A glutamate sits on the last helix of our target, an mRNA interferase from Moorena, between a proline-bearing loop and a short, charged tail. What should a nanobody offer such a surface? No experiment stands behind the structures or binding outcomes here; all are computed predictions.

The target: MVAIPKQFEVYLVCLDPTIGFEIKKTRPCVIISPNEMNKYIKTVIIAPMTTAKRNYPTRVNLTFKGKEAQVVLDQIRTIDKSRLINKLGKLPEEIGNQVVDTLVEMFSRD

The starting nanobody: DVQLQESGGGLVQAGGSLRLSCAASGSTSRPLAMGWWRQAPGKEREFVARIGRRGRTELADSVKGRFTISIDSAENTLALQMNRLKPEDTAVYYCFALSGSYYWGQGTQVTVSS

Modelled complex:
């Protein structure tokens, strides 16, 4: 059975083709969709990771594999699971919690 | 980086009230959310209250109906109005801000005497 990607796992992902200011190339991405979606649906929702720091409140700061990086929640994408190349690791629990808290606040109503 | 300065802690009798304040500085963008956690001696820290910059609030069950959280988003100043205080509310209260990271204040002591 092919492994099912889990929420907050980090995968190397081919993001191309892209246009404009969309984050491109093959890079680490965080699975942000919940495990029940990841189990039954052929796509996942991801957020790319970058080392190019921006001071946006929608970018979550972390150290991953010894490097400072950001999870880019302003560029979440739905992708086909075939774009997932290999698993690189998983976010620390506290960073995963911060990702969810940030997403909730991004999309909250008055 | 966001810097947080807490004030308003102190000693109060059970049944009394206190108002905590937290001033945020050091950032050009407003935090997505601000709030309070507390830690009593010998216990794990616990969530108290949170407010998003769009006004959504969340309070821990143990303080609902007694505490009110508010924010002046123009000045990034957070307030926690604590009414009908109980001895079990005794703790160090920490302000936090969510903006790319969690930022924490130094804490302010609240002591509720019997």
């Amino acid at each position: 059975m092919v492994a099912i990607p889990k929420q907050f796992e980090v995968y190397l992902v081919c993001l191309d083709p892209t246009i404009g200011f969309e984050i491109k190339k093959t890079r680490p991405c965080v699975i942000i969709s919940p495990n029940e979606m990841n189990k039954y649906i052929k796509t996942v929702i991801i957020a790319p990771m970058t080392t190019a720091k921006r001071n946006y409140p929608t970018r979550v700061n972390l150290t991953f594999k010894g490097k400072e990086a950001q999870v880019v929640l302003d560029q979440i994408r739905t992708i086909d699971k075939s774009r997932l190349i290999n698993k690189l690791g998983k976010l620390p629990e506290e960073i995963g919690n911060q990702v969810v808290d940030t997403l909730v606040e991004m999309f909250s109503r008055d | 980086d966001v810097q947080l300065q807490e004030s308003g802690g102190g000693l109060v009798q059970a049944g009394g009230s206190l108002r905590l304040s937290c001033a945020a500085s050091g950032s050009t963008s407003r935090p997505l959310a601000m709030g309070w956690w507390r830690q009593a001696p010998g216990k794990e820290r616990e969530f108290v209250a949170r407010i998003g910059r769009r006004g959504r609030t969340e309070l821990a069950d143990s303080v609902k109906g007694r505490f009110t959280i508010s924010i002046d988003s123009a000045e990034n100043t957070l307030a926690l109005q604590m009414n009908r205080l109980k001895p079990e509310d005794t703790a160090v209260y920490y302000c936090f801000a969510l903006s790319g990271s969690y930022y924490w204040g130094q804490g302010t002591q609240v002591t509720v005497s019997s």

Numbering runs sequentially along each chain, not by an antibody scheme. Every mutation is in the binder, and each mutant is made from and compared with the incumbent, the best design so far.

## Serine at 98

Up, down or flat: where does binding go after L to S at position 98? Down, says the prediction. This CDR3 side chain becomes smaller and polar, but neither design docks convincingly, so contacts cannot explain the drop.

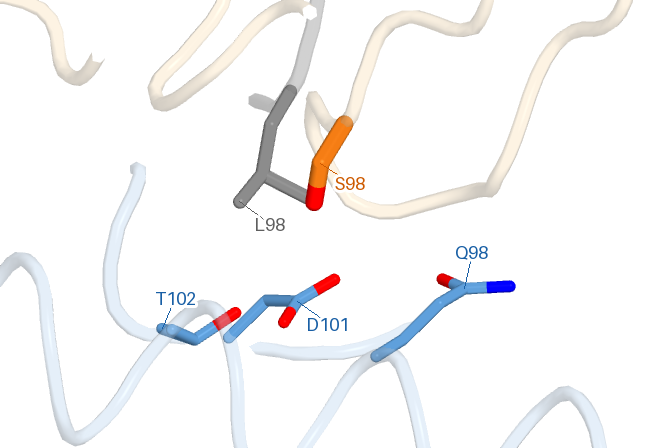
L to S at position 98, old side chain gray and new orange, with target Q98, D101 and T102 in blue. The close-ups each come from a single predicted structure, whose polar contacts are dashed; only those that persist from model to model count as bonds in the text.

## Across the three loops

Is it bad news to combine L to N at position 32, G to S at 52, S to R at 101 and Y to F at 102? Yes, predicted binding suffers. With no dependable placement on the target, we cannot assign blame.

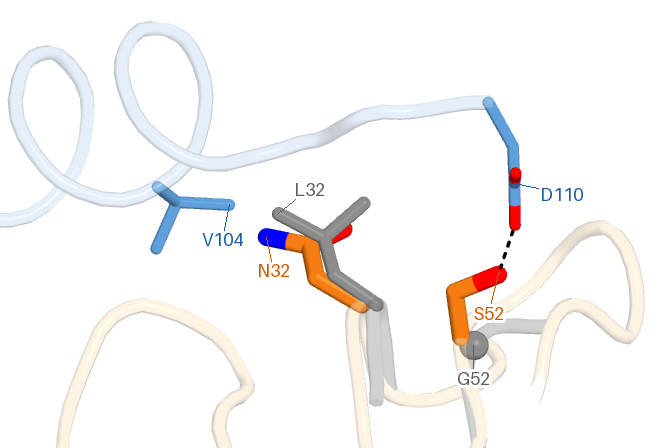
L to N at 32 and G to S at 52, with target V104 and D110, the old binder overlaid on the new pose.

## Positions 32, 53, 54 and 100

Do L to G at position 32, R to Y at 53, R to L at 54 and G to S at 100 make the binder less effective? Yes, less effective, as modelled. Again there is no reliable interface to read, and the start remains the incumbent.

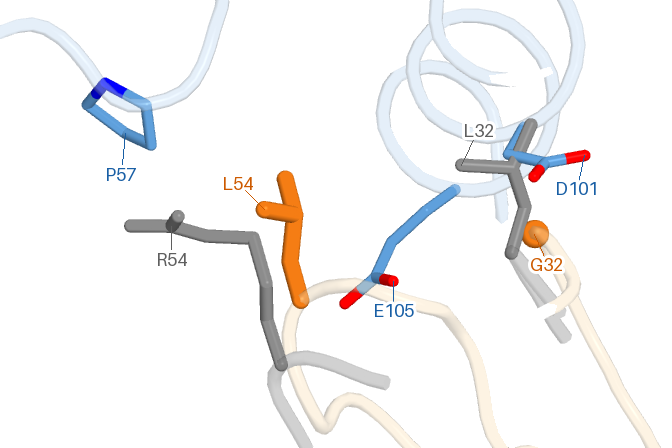
R to L at 54 and L to G at 32, with target P57, D101 and E105, the old binder overlaid on the new pose.

## Asparagine at 101

Would S to N at position 101 be worth keeping? Yes, predicted binding improves greatly, and this mutant becomes the incumbent. A well-defined complex appears, in which N101 of CDR3 rests against target V60, N61 and Q98. It hydrogen-bonds to the last two side chains and to the backbone of N61. An amide reaches farther than a hydroxyl and has separate donor and acceptor groups, which probably suits this polar patch.

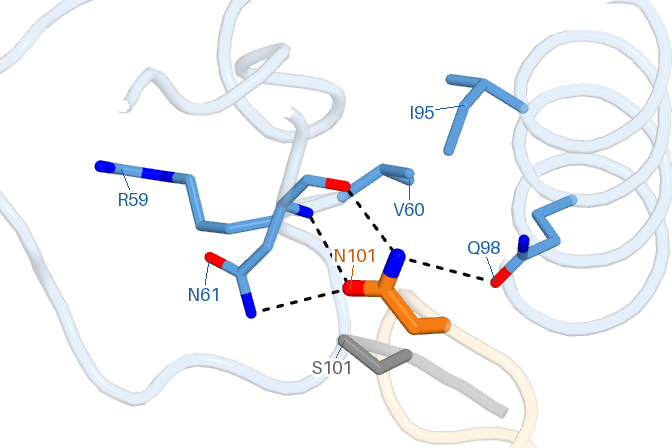
S to N at 101, with target V60, N61 and Q98.

## Phenylalanine at 54

If we can afford only improvements, does R to F at position 54 qualify? It doesn't; computed binding goes down. Both CDR2 side chains lie against D110 in the target's tail, but only arginine forms a salt bridge. Leaving a bulky, nonpolar ring beside that carboxylate is the likely cost.

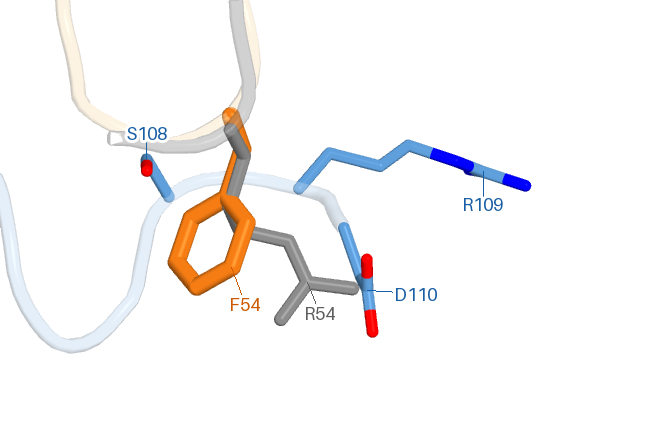
R to F at 54, with target S108, R109 and D110.

## Positions 32, 54, 98 and 100

Your verdict on L to I at position 32, R to L at 54, L to G at 98 and G to S at 100: tighter, looser or the same? Far looser, by prediction, with no trustworthy pose. In the incumbent, L32 touches target P57, T102 and E105, L98 leans on target D101 and E105, and G100 makes backbone hydrogen bonds to target P57 and T102. All three change along with the salt-bridging R54, so no single culprit emerges.

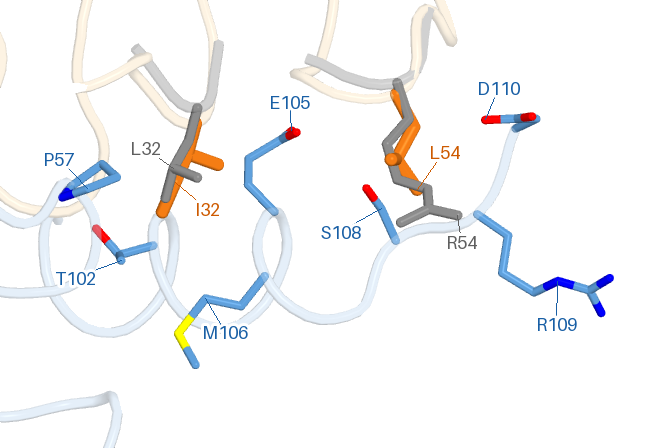
R to L at 54 and L to I at 32, overlaid on the earlier pose, with target P57, E105 and D110.

## CDR1 and position 101

Is binding up, down or flat after S to T at position 29, L to M at 32, A to M at 33 and N to S at 101? Down, in the model. The methionines add packing, at target T58 and D101 respectively, but binder positions 29, 100 and 101 lose their hydrogen bonds. The salt bridge to target E105 passes from binder R50 to R56. The lost bonds may outweigh the gains, though no mutation is isolated.

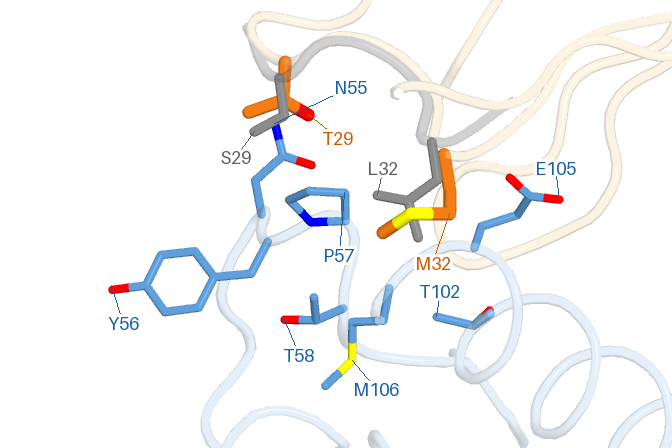
L to M at 32 and S to T at 29, with target N55, P57, T58 and E105.

## Positions 32, 50, 54 and 100

Frankly, are L to V at position 32, R to L at 50, R to Y at 54 and G to N at 100 bad news? Yes, predicted binding suffers badly, and the docking becomes uncertain. The binder gives up the arginines paired with target E105 and D110 while also altering its packing leucine and hydrogen-bonded glycine. Any of these could contribute.

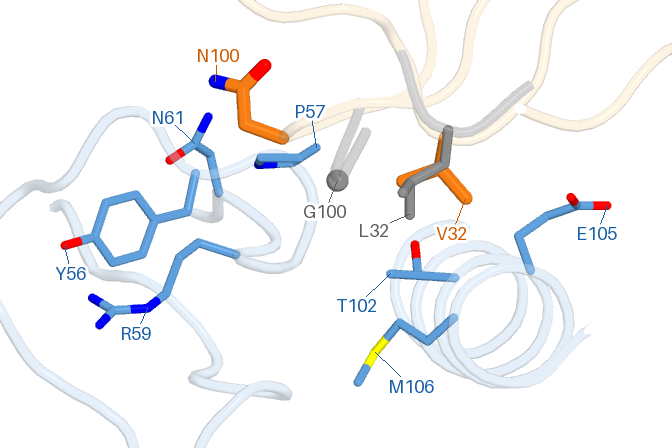
L to V at 32 and G to N at 100, overlaid on the earlier pose, with target P57, T102 and E105.

## Tyrosine at 99

Does S to Y at position 99 render the binder less effective? No, it is predicted to be far more effective, and we have a new incumbent. Serine only grazes target P57 and R59. Tyrosine stretches along target N55, Y56 and P57, hydrogen-bonding to both the side chain and backbone of N55. A broad ring with a polar tip seems to serve this loop better than binder S27 and S29, which lose their bonds there.

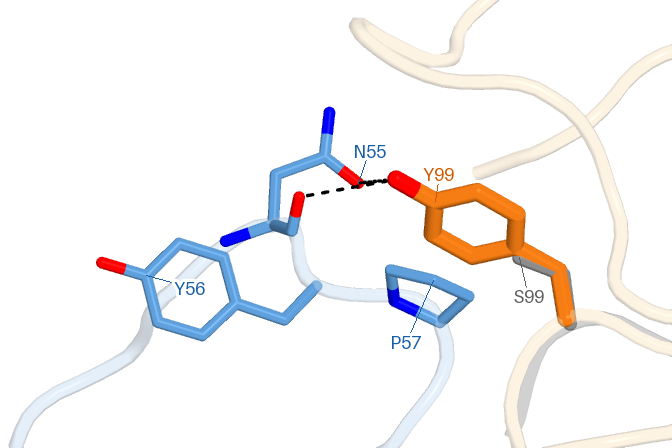
S to Y at 99, with target N55, Y56 and P57.

## Aspartate at 56

If we adopted R to D at position 56, would it be worth keeping? No, expected binding declines steeply, and no clear pose survives. The arginine only brushes target R109 and D110, so direct contacts explain little. Perhaps the new negative charge is repelled by this largely acidic site.

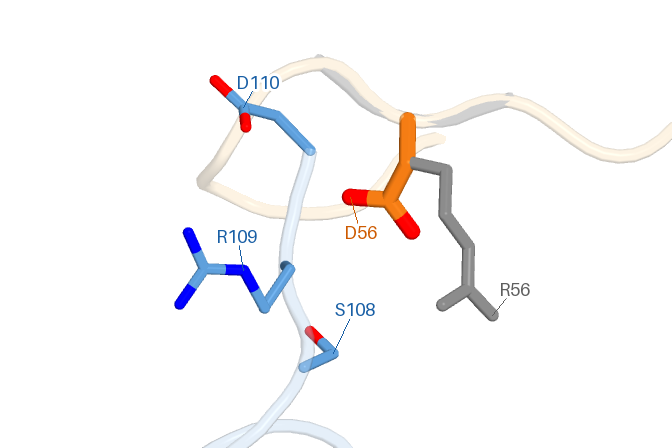
R to D at 56, overlaid on the earlier pose, with target S108, R109 and D110.

## Glutamine at 98

On a budget for improvements alone, does L to Q at position 98 qualify? It doesn't; modelled binding falls sharply. Glutamine exchanges leucine's packing against target D101 and E105 for a hydrogen bond to the backbone of D101, and neighbouring binder Y99 loses its hold on target N55. Leucine's nonpolar bulk may help seat CDR3, which would also fit serine's poor showing here.

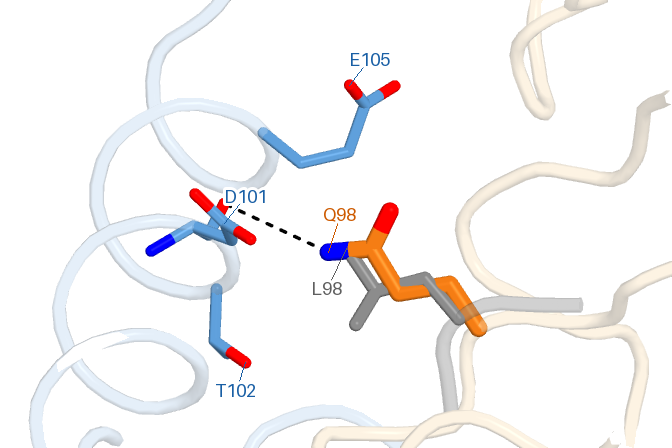
L to Q at 98, with target D101, T102 and E105.

## Aspartate at 50

Tighter, looser or the same with R to D at position 50? Much looser, the prediction says, and the binder has no settled placement. Its R50 forms a salt bridge with target E105, so aspartate presumably turns attraction into repulsion.

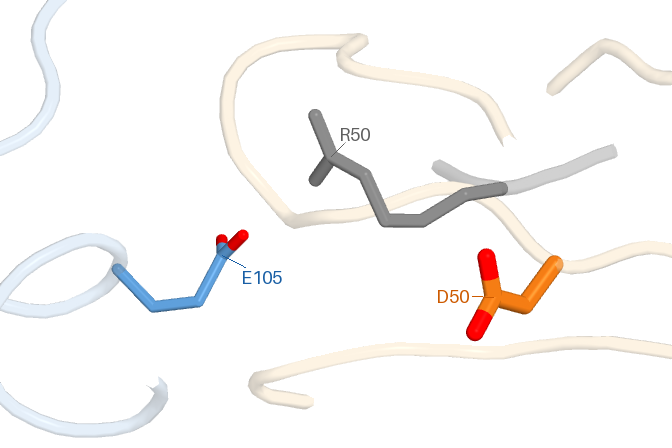
R to D at 50, with target E105.

## Arginine at 52

Up, down or flat after G to R at position 52? About flat, as computed, so the incumbent stays. Glycine hardly reaches target E105, whereas arginine lies against it and forms a salt bridge. But binder R50 loses its own bridge to that glutamate, so this looks like an exchange of partners with little net gain.

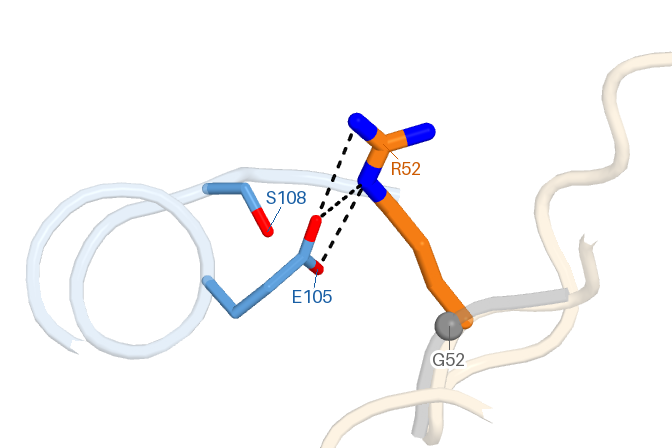
G to R at 52, with target E105 and S108.

## Proline at 50

Is R to P at position 50 bad news? Yes, predicted binding suffers severely, leaving no credible pose. The bridge to target E105 goes, with no arginine at binder position 52 to take over. Proline may also distort the strand leading into CDR2.

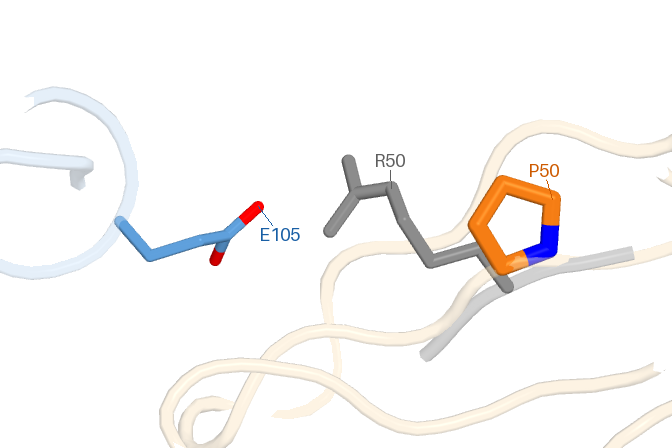
R to P at 50, overlaid on the earlier pose, with target E105.

## Threonine at 100

Does G to T at position 100 make the binder less effective? Yes, far less in the model, which can no longer place it reliably. Binder G100 bonds through its backbone to target T102 and to the backbone of target P57. So close an approach probably leaves no room for a branched side chain.

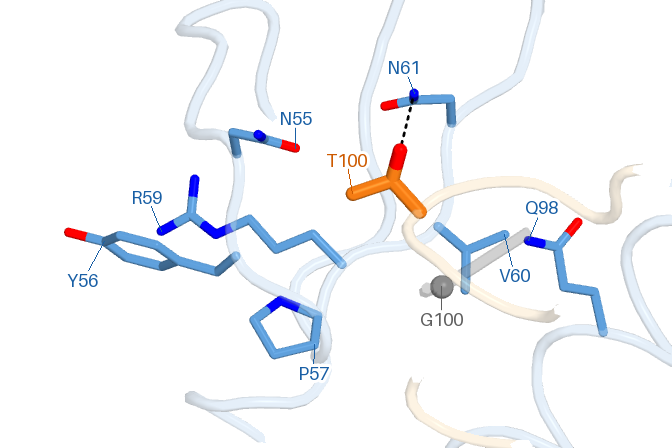
G to T at 100, with target P57, R59 and N61.

## CDR1 and CDR2 together

Would R to P at position 30, L to F at 32, G to R at 52 and R to G at 54 be worth keeping? Yes, predicted binding improves, and all four pass into the incumbent. Binder F32 keeps leucine's partners and adds target T58 and M106, spanning loop and helix. Position 30 still only skims target P57.

In CDR2, R52 again takes target E105 from R50. Binder G54 gives up contact with target S108 and D110, while binder R53 gains a hydrogen bond to the backbone of E105. Fuller packing and a more flexible CDR2 are plausible causes, but the credit belongs to the set.

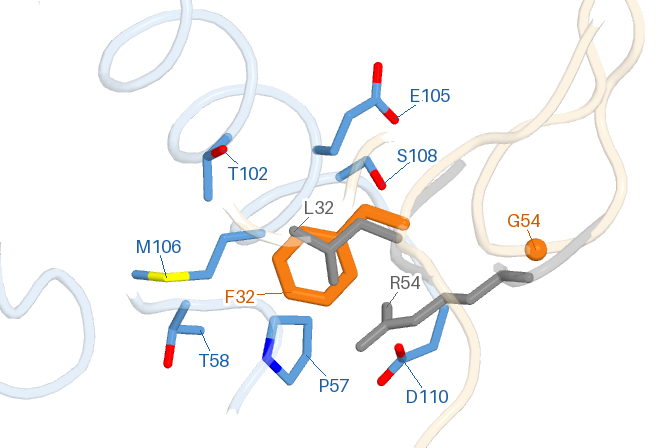
L to F at 32 and R to G at 54, with target P57, T58, M106 and D110.

## Tryptophan at 53

With money only for better binders, does R to W at position 53 qualify? It doesn't; computed binding drops a long way. Binder R53 hydrogen-bonds to the backbones of target E105, M106 and S108 and forms a salt bridge with D110. Tryptophan makes no lasting contact. Arginine's positive, donor-rich tip probably suits the free carbonyls at a helix's end in a way that an indole cannot.

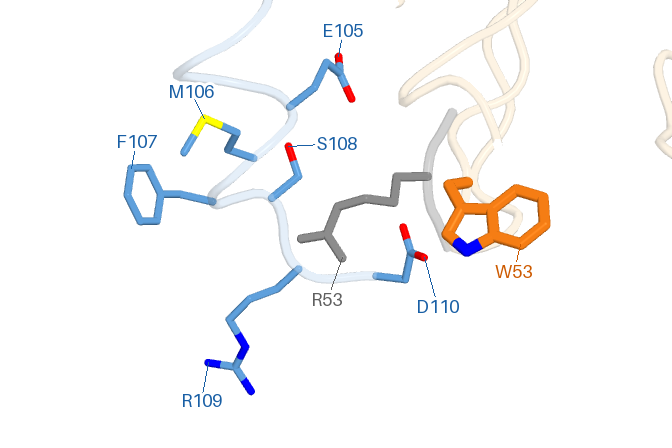
R to W at 53, with target E105, M106, S108 and D110.

## What does this target want?

The best design is the incumbent carrying P30, F32, R52, G54, Y99 and N101. It is predicted to bind far better than the start, through a confidently modelled interface.

Its sequence: DVQLQESGGGLVQAGGSLRLSCAASGSTSPPFAMGWWRQAPGKEREFVARIRRGGRTELADSVKGRFTISIDSAENTLALQMNRLKPEDTAVYYCFALYGNYYWGQGTQVTVSS

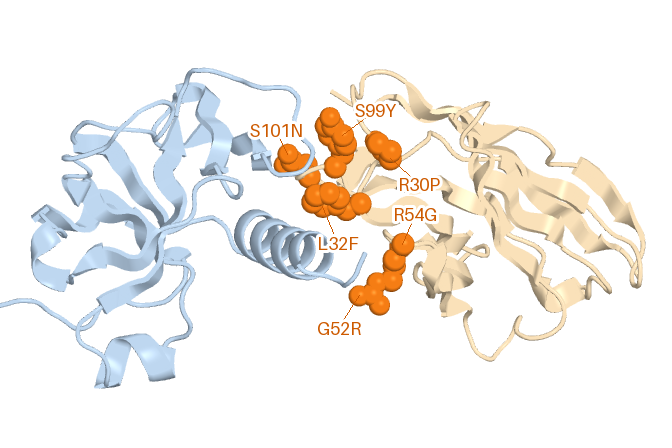
The final complex, target pale blue and binder pale orange, with side chains that differ from the start as orange spheres.

In CDR3, the predictions favor nonpolar L98 against the target's helix, aromatic Y99 along its N55 to P57 loop, bare G100 for backbone bonding, and the amide of N101 at target N61. Binder Y102 and Y103, never varied alone, add hydrogen bonds to target Q98, D101 and N61. In CDR1, a large hydrophobe at 32 spans loop and helix, though phenylalanine's advantage is never isolated.

In CDR2, they favor positive charge: an arginine at 50 or 52 for target E105, and R53 for the helix end and target D110. They disfavor acids at binder positions 50 and 56, proline at 50, the aromatics tried at 53 and 54, polar replacements at 98, and added bulk at 100.